The target was a plastocyanin/azurin family copper-binding protein from Oligoflexus.

Target sequence: MKTFLMTLSVCFAAGNLFTSAVGHGKPNREIHHVRIKNMVFEPALLQAKAGDMIQWTNEDIVPHTATGPNFDSGPIAPGVTWTVTLNEAGIIAYKCSYHPTMVARVQVSPPSK

Starting binder sequence: MSLIEEIEKEMKEAFELLKKNPKYAGMEKRILKKYKKIKESGYDEEEALGFLKQLKEAKKEAEEDLKNQ

The predicted pose of the binder on its target:
């Protein structure tokens, strides 16, 4: 028998309707994974929220960077992962500084209330 | 020239350049490992084309490093 009732117990009627600020397990910061593979960022367009993190993993045999206006990884060697926290809402365009045709964007929405 | 023949040519040329610069230490092993996986996949076209592009970039970077010494 599945333990379906535990989910309902967390969500019973007492405050949910009036306290959208009381998180019903509101998502903590998410970690978004971007693969650097075949000379591209995958995905090339990432949807995120302020406070989230991005992890880039370089799956290619050459070094790459994740270089944007507010972050710069420096060399991410083959097999290495690099992480940044997204602090501000907005659209962030970034690229590999070694390979300028390798471009990507992150759409950062304001944090959930 | 077939895609496979082009890859093997670019690998040979890249190895000659990469071994001249300690910056690229270990890259020959990674190239060989990735090529082995591509062969085992039956030369999946997307992976093989991506690998060929990476070999050309590695060779280009190694050539540029030699010019800047």
């Amino acid at each position: 028998m599945k333990t379906f009732l535990m989910t309902l117990s967390v969500c019973f009627a007492a405050g949910n309707l009036f306290t959208s600020a009381v998180g019903h397990g509101k998502p903590n910061r998410e970690i978004h994974h971007v693969r650097i593979k075949n000379m591209v960022f995958e995905p090339a367009l990432l949807q995120a929220k302020a406070g989230d993190m991005i992890q880039w993993t370089n799956e290619d045999i050459v070094p790459h960077t994740a270089t944007g206006p507010n972050f710069d990884s420096g060399p991410i060697a083959p097999g290495v992962t690099w992480t940044v926290t997204l602090n501000e809402a907005g659209i962030i365009a970034y690229k590999c500084s070694y390979h300028p045709t390798m471009v990507a964007r992150v759409q950062v929405s304001p944090p959930s209330k | 020239m077939s895609l496979i023949e082009e890859i093997e040519k670019e690998m040979k040329e890249a190895f000659e350049l990469l071994k001249k610069n300690p910056k690229y230490a270990g890259m020959e092993k990674r190239i060989l490992k990735k090529y082995k996986k591509i062969k085992e996949s039956g030369y999946d076209e997307e992976e093989a084309l991506g690998f060929l592009k990476q070999l050309k970039e590695a060779k280009k970077e190694a050539e540029e490093d030699l010019k800047n010494q």

All structures here were modelled, so every effect on binding should be read as a prediction rather than a measurement.

## Mutant 1: A58L

A58L, in the binder's third helix, improved predicted binding. The starting design could not be placed reliably on the target, so A58 had no contacts to compare. In the mutant, L58 lightly brushed I61 and V62, neighbouring hydrophobic residues in a target loop. Leucine reaches farther than alanine and suits such a surface, although so light a contact may not have been the whole explanation. The swap was carried forward.

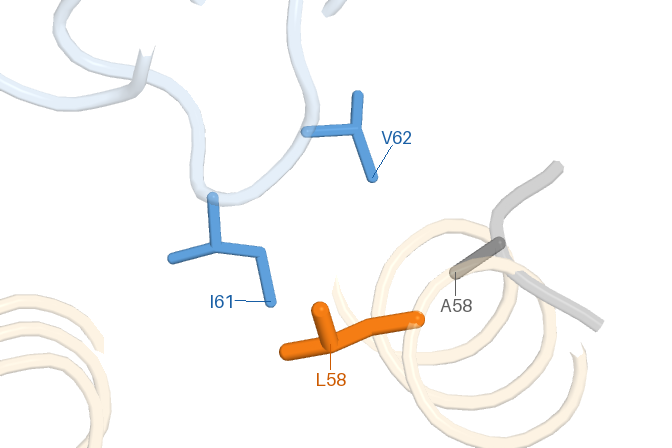
A58L beside target I61 and V62, with the old side chain in gray, the new one in orange and target residues in blue, as in all the close-ups. In every panel, a dashed line is a polar contact in that particular model; a bond that most other predictions lack is treated as absent in the text.

## Mutant 2: L55R

With L55R, also in helix 3, predicted binding fell sharply. In the best design so far, L55 rested against target I61, whereas the arginine mutant had no dependable docking position. The swap probably traded a good hydrophobic contact for a charge that isoleucine could do nothing to stabilize. L55 stayed.

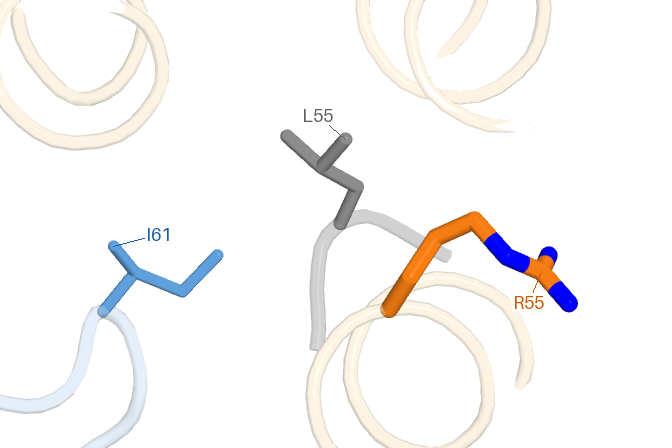
L55R, shown with target I61.

## Mutant 3: G50S

G50S was expected to be a much stronger binder. G50, in helix 3, had made no consistent contact with the target, while S50 sat against the loop residue N38. A small polar side chain is a reasonable neighbour for asparagine, and replacing glycine may also have steadied the helix. This mutant, with both S50 and L58, became the best design so far.

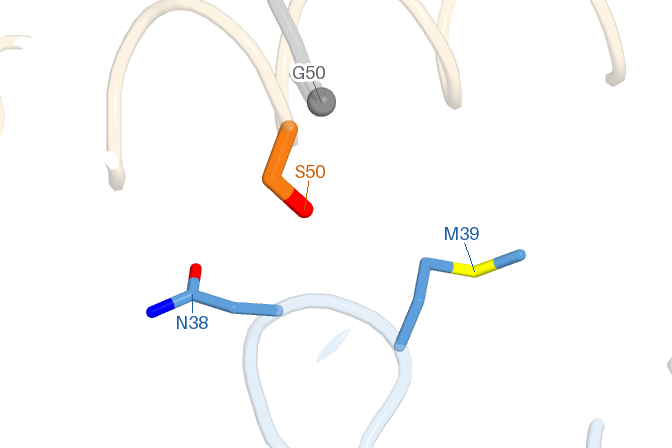
G50S, shown with target N38 and M39.

## Mutant 4: Q54V+E57Y

The helix 3 pair Q54V+E57Y greatly reduced predicted binding. Binder Q54 had nestled among target M39, D60, I61 and V62, hydrogen bonding to D60 and to the backbone of I61. Binder E57 had lain against target V62 and H99 and formed a hydrogen bond with the histidine.

After the swaps, the binder's placement was uncertain. Valine cannot make side-chain hydrogen bonds, and tyrosine replaces a flexible acid with a bulky ring, so either could have been responsible. Neither was kept.

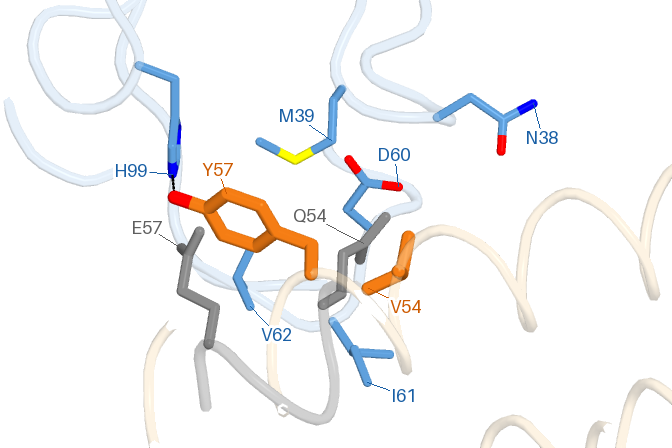
Q54V+E57Y, shown with target N38, M39, D60, I61, V62 and H99.

## Mutant 5: Q54M

Q54M on its own gave a far weaker predicted binder, again without a reliable position on the target. Methionine is close to glutamine in length and flexibility, but lacks the amide that bonded to target D60 and the I61 backbone. This suggested that filling the space was not enough and that these target groups needed a polar partner. Q54 was retained.

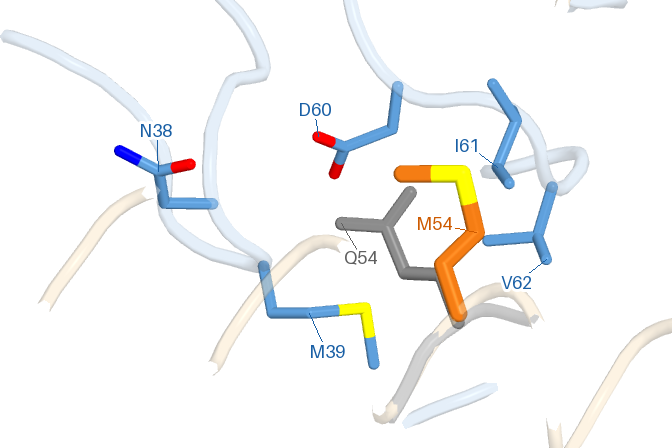
Q54M laid onto the earlier design's pose, with target N38, M39, D60, I61 and V62.

## Mutant 6: I31T+E57H

I31T+E57H, which changed helices 2 and 3, lowered predicted binding by a large margin. Binder I31 had leaned on target I61, which the smaller, more polar T31 only grazed. H57 made only faint contact with target V62 and lost the glutamate's contact and hydrogen bond with H99. Both a hydrophobic and a polar interaction had thus been eroded, and their shares of the loss could not be separated. Both swaps were dropped.

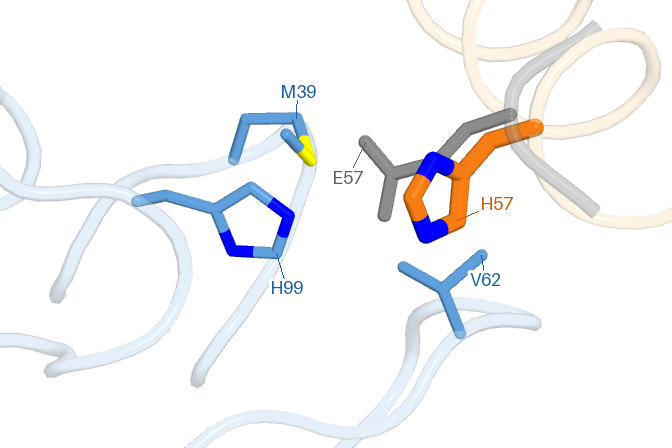
The E57H swap, shown with target M39, V62 and H99.

## Mutant 7: I31F+E47M

I31F+E47M was expected to bind far more weakly. Before the swaps, binder I31 touched target I61, and binder E47, in helix 3, formed a salt bridge with K37 on a target strand. The mutant had no trustworthy bound arrangement. Phenylalanine may have been too bulky for the space beside I61, and methionine offered no charge to pair with the lysine, but neither explanation was tested alone. The pair was discarded.

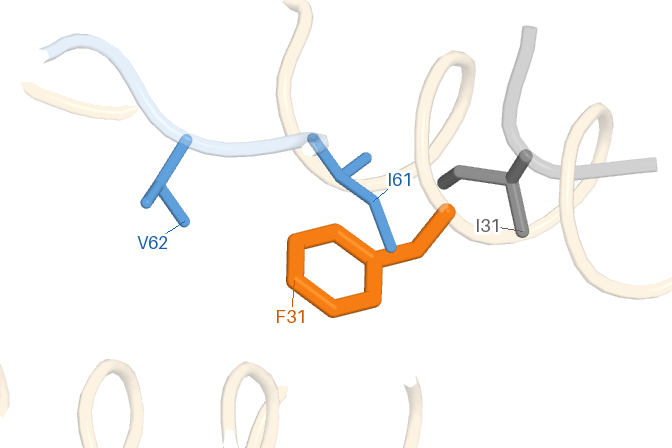
The I31F swap, shown with target I61 and V62.

## Mutant 8: E47N

E47N left predicted binding essentially unchanged. The salt bridge to target K37 disappeared, and the shorter, neutral N47 hydrogen bonded to the adjacent target N38 instead. One polar interaction apparently made up for the other, so a negative charge was not essential here. With nothing gained, the best design so far kept E47.

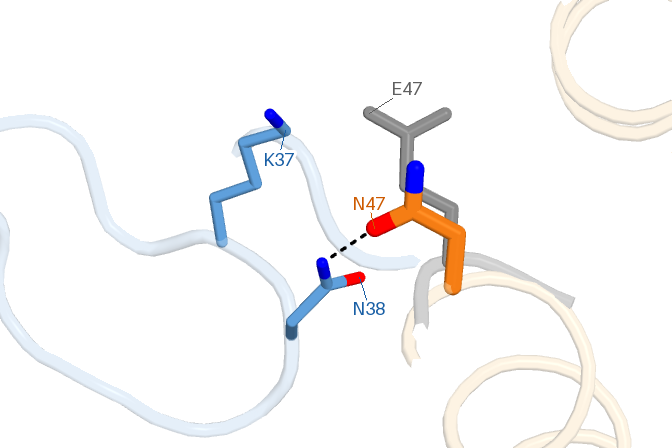
E47N, shown with target K37 and N38.

## Mutant 9: E57K

Predicted binding dropped steeply with E57K. The lysine still lay against target H99, but the hydrogen bond to it and the contact with target V62 were gone. Glutamate can accept a hydrogen bond from a histidine, whereas a charged lysine can only donate one. This lone swap pointed to a need for a well-placed acceptor, which was also consistent with the earlier tyrosine and histidine mutants. E57 remained.

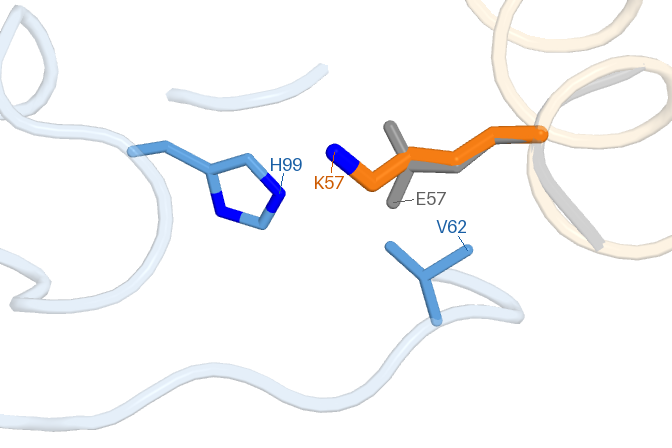
E57K, with the old binder laid onto the new pose beside target V62 and H99.

## Mutant 10: Q54F

For Q54F, the prediction was a much weaker binder. The glutamine's close fit among target M39, D60, I61 and V62 gave way to a complex that could not be modelled with confidence. An aromatic ring might have seemed suited to the hydrophobic members of that group, but like valine and methionine it could not supply the hydrogen bonds to D60 and the I61 backbone. The swap was not adopted.

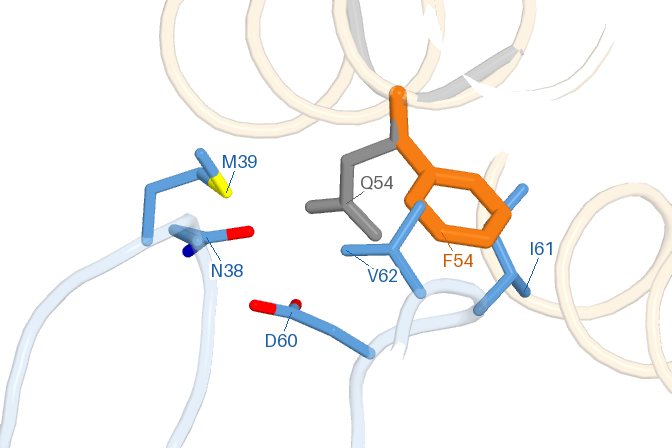
Q54F laid onto the earlier design's pose, with target N38, M39, D60, I61 and V62.

## Mutant 11: K34E+Q54Y

K34E+Q54Y severely reduced predicted binding. Binder K34, in helix 2, had hydrogen bonded to the backbone of target E59, and Q54 had held its usual place against the target loops. The mutant's docking was unresolved.

Glutamate at position 34 would have brought negative charge near the acidic target residues E59 and D60. Tyrosine at position 54 had a hydroxyl, but on a long, rigid ring that was unlikely to reproduce the geometry of glutamine's amide. Either swap could have done the damage, and neither went forward.

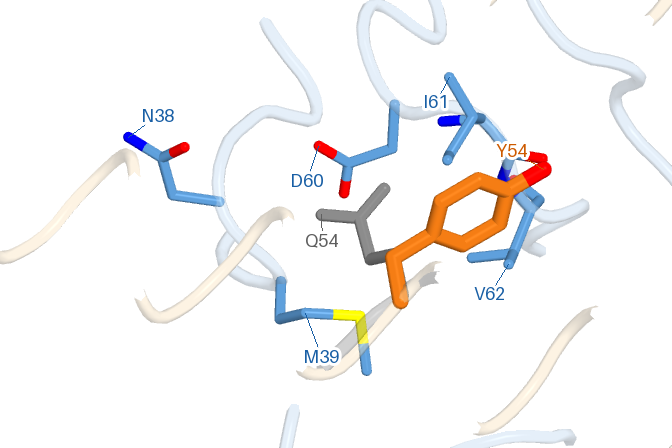
The Q54Y swap laid onto the earlier design's pose, with target N38, M39, D60, I61 and V62.

## Mutant 12: I31V+L58W

I31V+L58W was predicted to be a far weaker binder. V31 still met target I61, as the isoleucine had, and W58 skimmed target I61 and V62 much as the leucine had. The contacts therefore did not explain the loss. A looser fit from valine or strain from the large tryptophan was possible, but unproven. The binder kept I31 and L58.

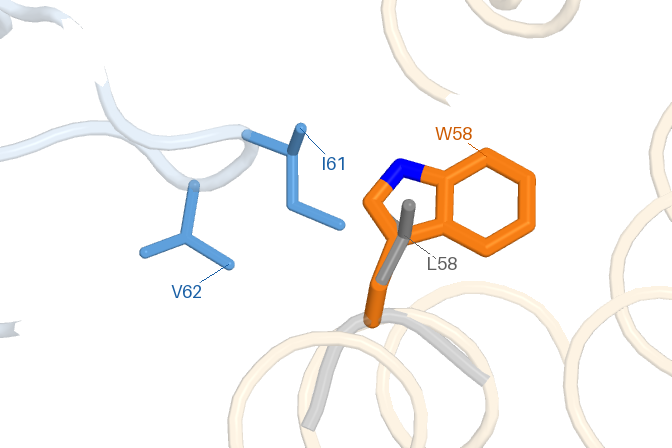
The L58W swap, shown with target I61 and V62.

## Mutant 13: K34R+E61M

Predicted binding improved with K34R+E61M. R34 preserved the lysine's hydrogen bond to the target E59 backbone, and it also rested on target K37, hydrogen bonded to N38 and formed a salt bridge with D60. Arginine's broad guanidinium group is well suited to engaging several polar partners at once.

In helix 3, binder E61 had made no lasting target contact, while M61 settled against the nonpolar ring of target P63. Either swap, or both, could have produced the gain. They were carried forward together in the new best design so far.

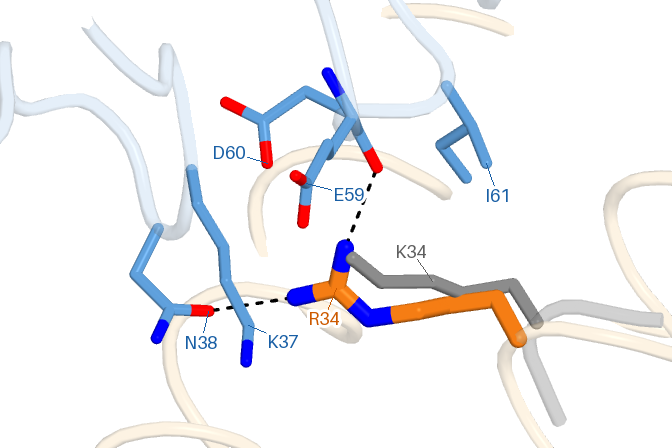
The K34R swap, shown with target K37, N38, E59, D60 and I61.

## Mutant 14: R34M

R34M made no appreciable difference to predicted binding. The arginine's hydrogen bonds and salt bridge were lost, and M34 instead lay against target D60 and I61. Elsewhere, binder E47 gained contact with target N38, and binder S50 gained a hydrogen bond to the N38 backbone.

These new contacts may have offset the losses. The result showed that the arginine's polar network was replaceable in the model, and it hinted that binder M61 had contributed to the previous gain. R34 stayed in place.

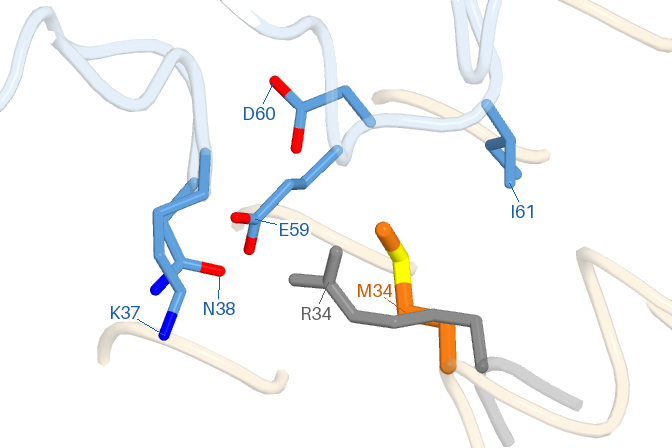
R34M, shown with target K37, N38, E59, D60 and I61.

## Mutant 15: E47K

E47K reduced predicted binding. The salt bridge with target K37 was lost, and K47 made only glancing contact with target N38. Asparagine had given up the same salt bridge without penalty, but it had gained a hydrogen bond. Lysine gained no such bond and placed a positive charge near K37, which probably accounted for the difference. The glutamate was kept.

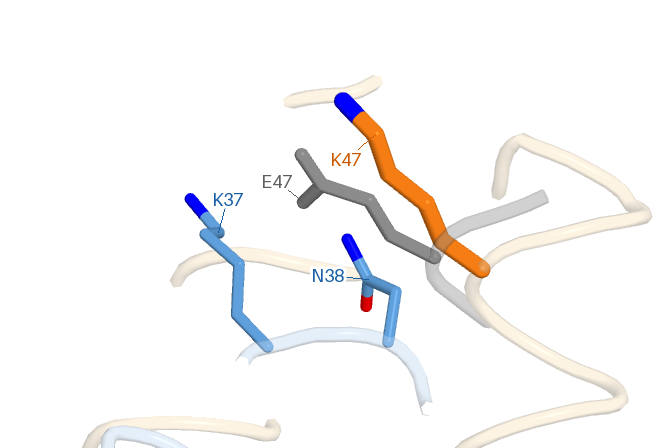
E47K, shown with target K37 and N38.

## Mutant 16: L49K

With L49K, predicted binding stayed about the same. Neither the leucine nor the lysine at this helix 3 position made persistent contact with the target, which likely explained why so large a change in chemistry was tolerated. The swap was not carried forward.

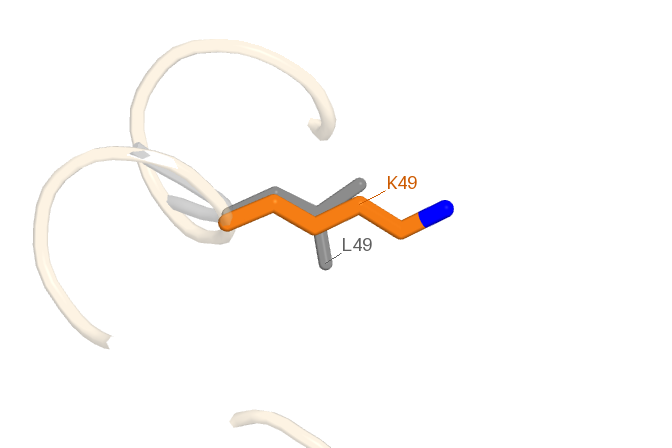
L49K, with no target residue close enough to be drawn.

## The overall best design

The overall best was mutant 13, which carried K34R+G50S+A58L+E61M. It was expected to be a much stronger binder than the starting design, and its interface was modelled with confidence.

Final binder sequence: MSLIEEIEKEMKEAFELLKKNPKYAGMEKRILKRYKKIKESGYDEEEALSFLKQLKELKKMAEEDLKNQ

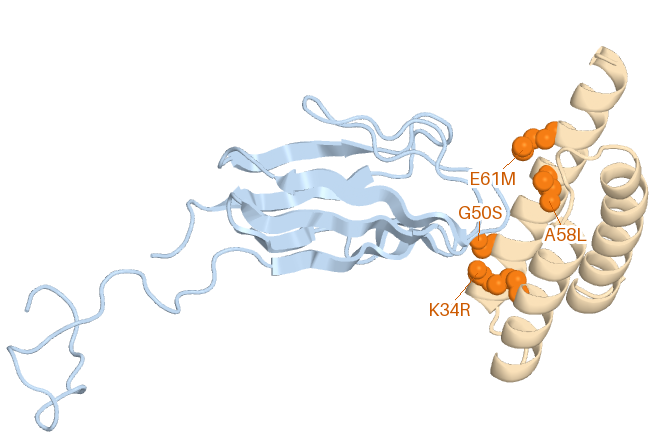
The whole final complex, with the target in pale blue, the binder in pale orange and the side chains that differ from the start as orange spheres.

## What the predictions favored

The predictions favored a binder whose second and third helices surrounded target I61 with hydrophobic side chains, namely M27, I31, F51 and L55. Binder M27 and R30 also reached target P78. Leucine was preferred over alanine at binder position 58, and methionine at binder position 61 covered target P63, although its benefit was never isolated.

The clearest polar requirements were binder Q54, whose amide bonded to target D60 and the I61 backbone, and binder E57, which bonded to target H99. Every mutant that altered either had much weaker predicted binding. Beside target N38, the small, polar S50 was strongly favored over glycine.

Other positions allowed more choice. Binder position 47 accepted glutamate facing target K37 or asparagine bonding to N38. Position 34 did about equally well with arginine or methionine beside target D60, and position 49, which made no steady contact, tolerated lysine.

The changes to avoid were nonpolar or aromatic residues at binder position 54 and positive charges at positions 47, 55 and 57. Replacing I31, putting an acid at position 34 or placing tryptophan at position 58 also looked risky, though those swaps were only tested in pairs.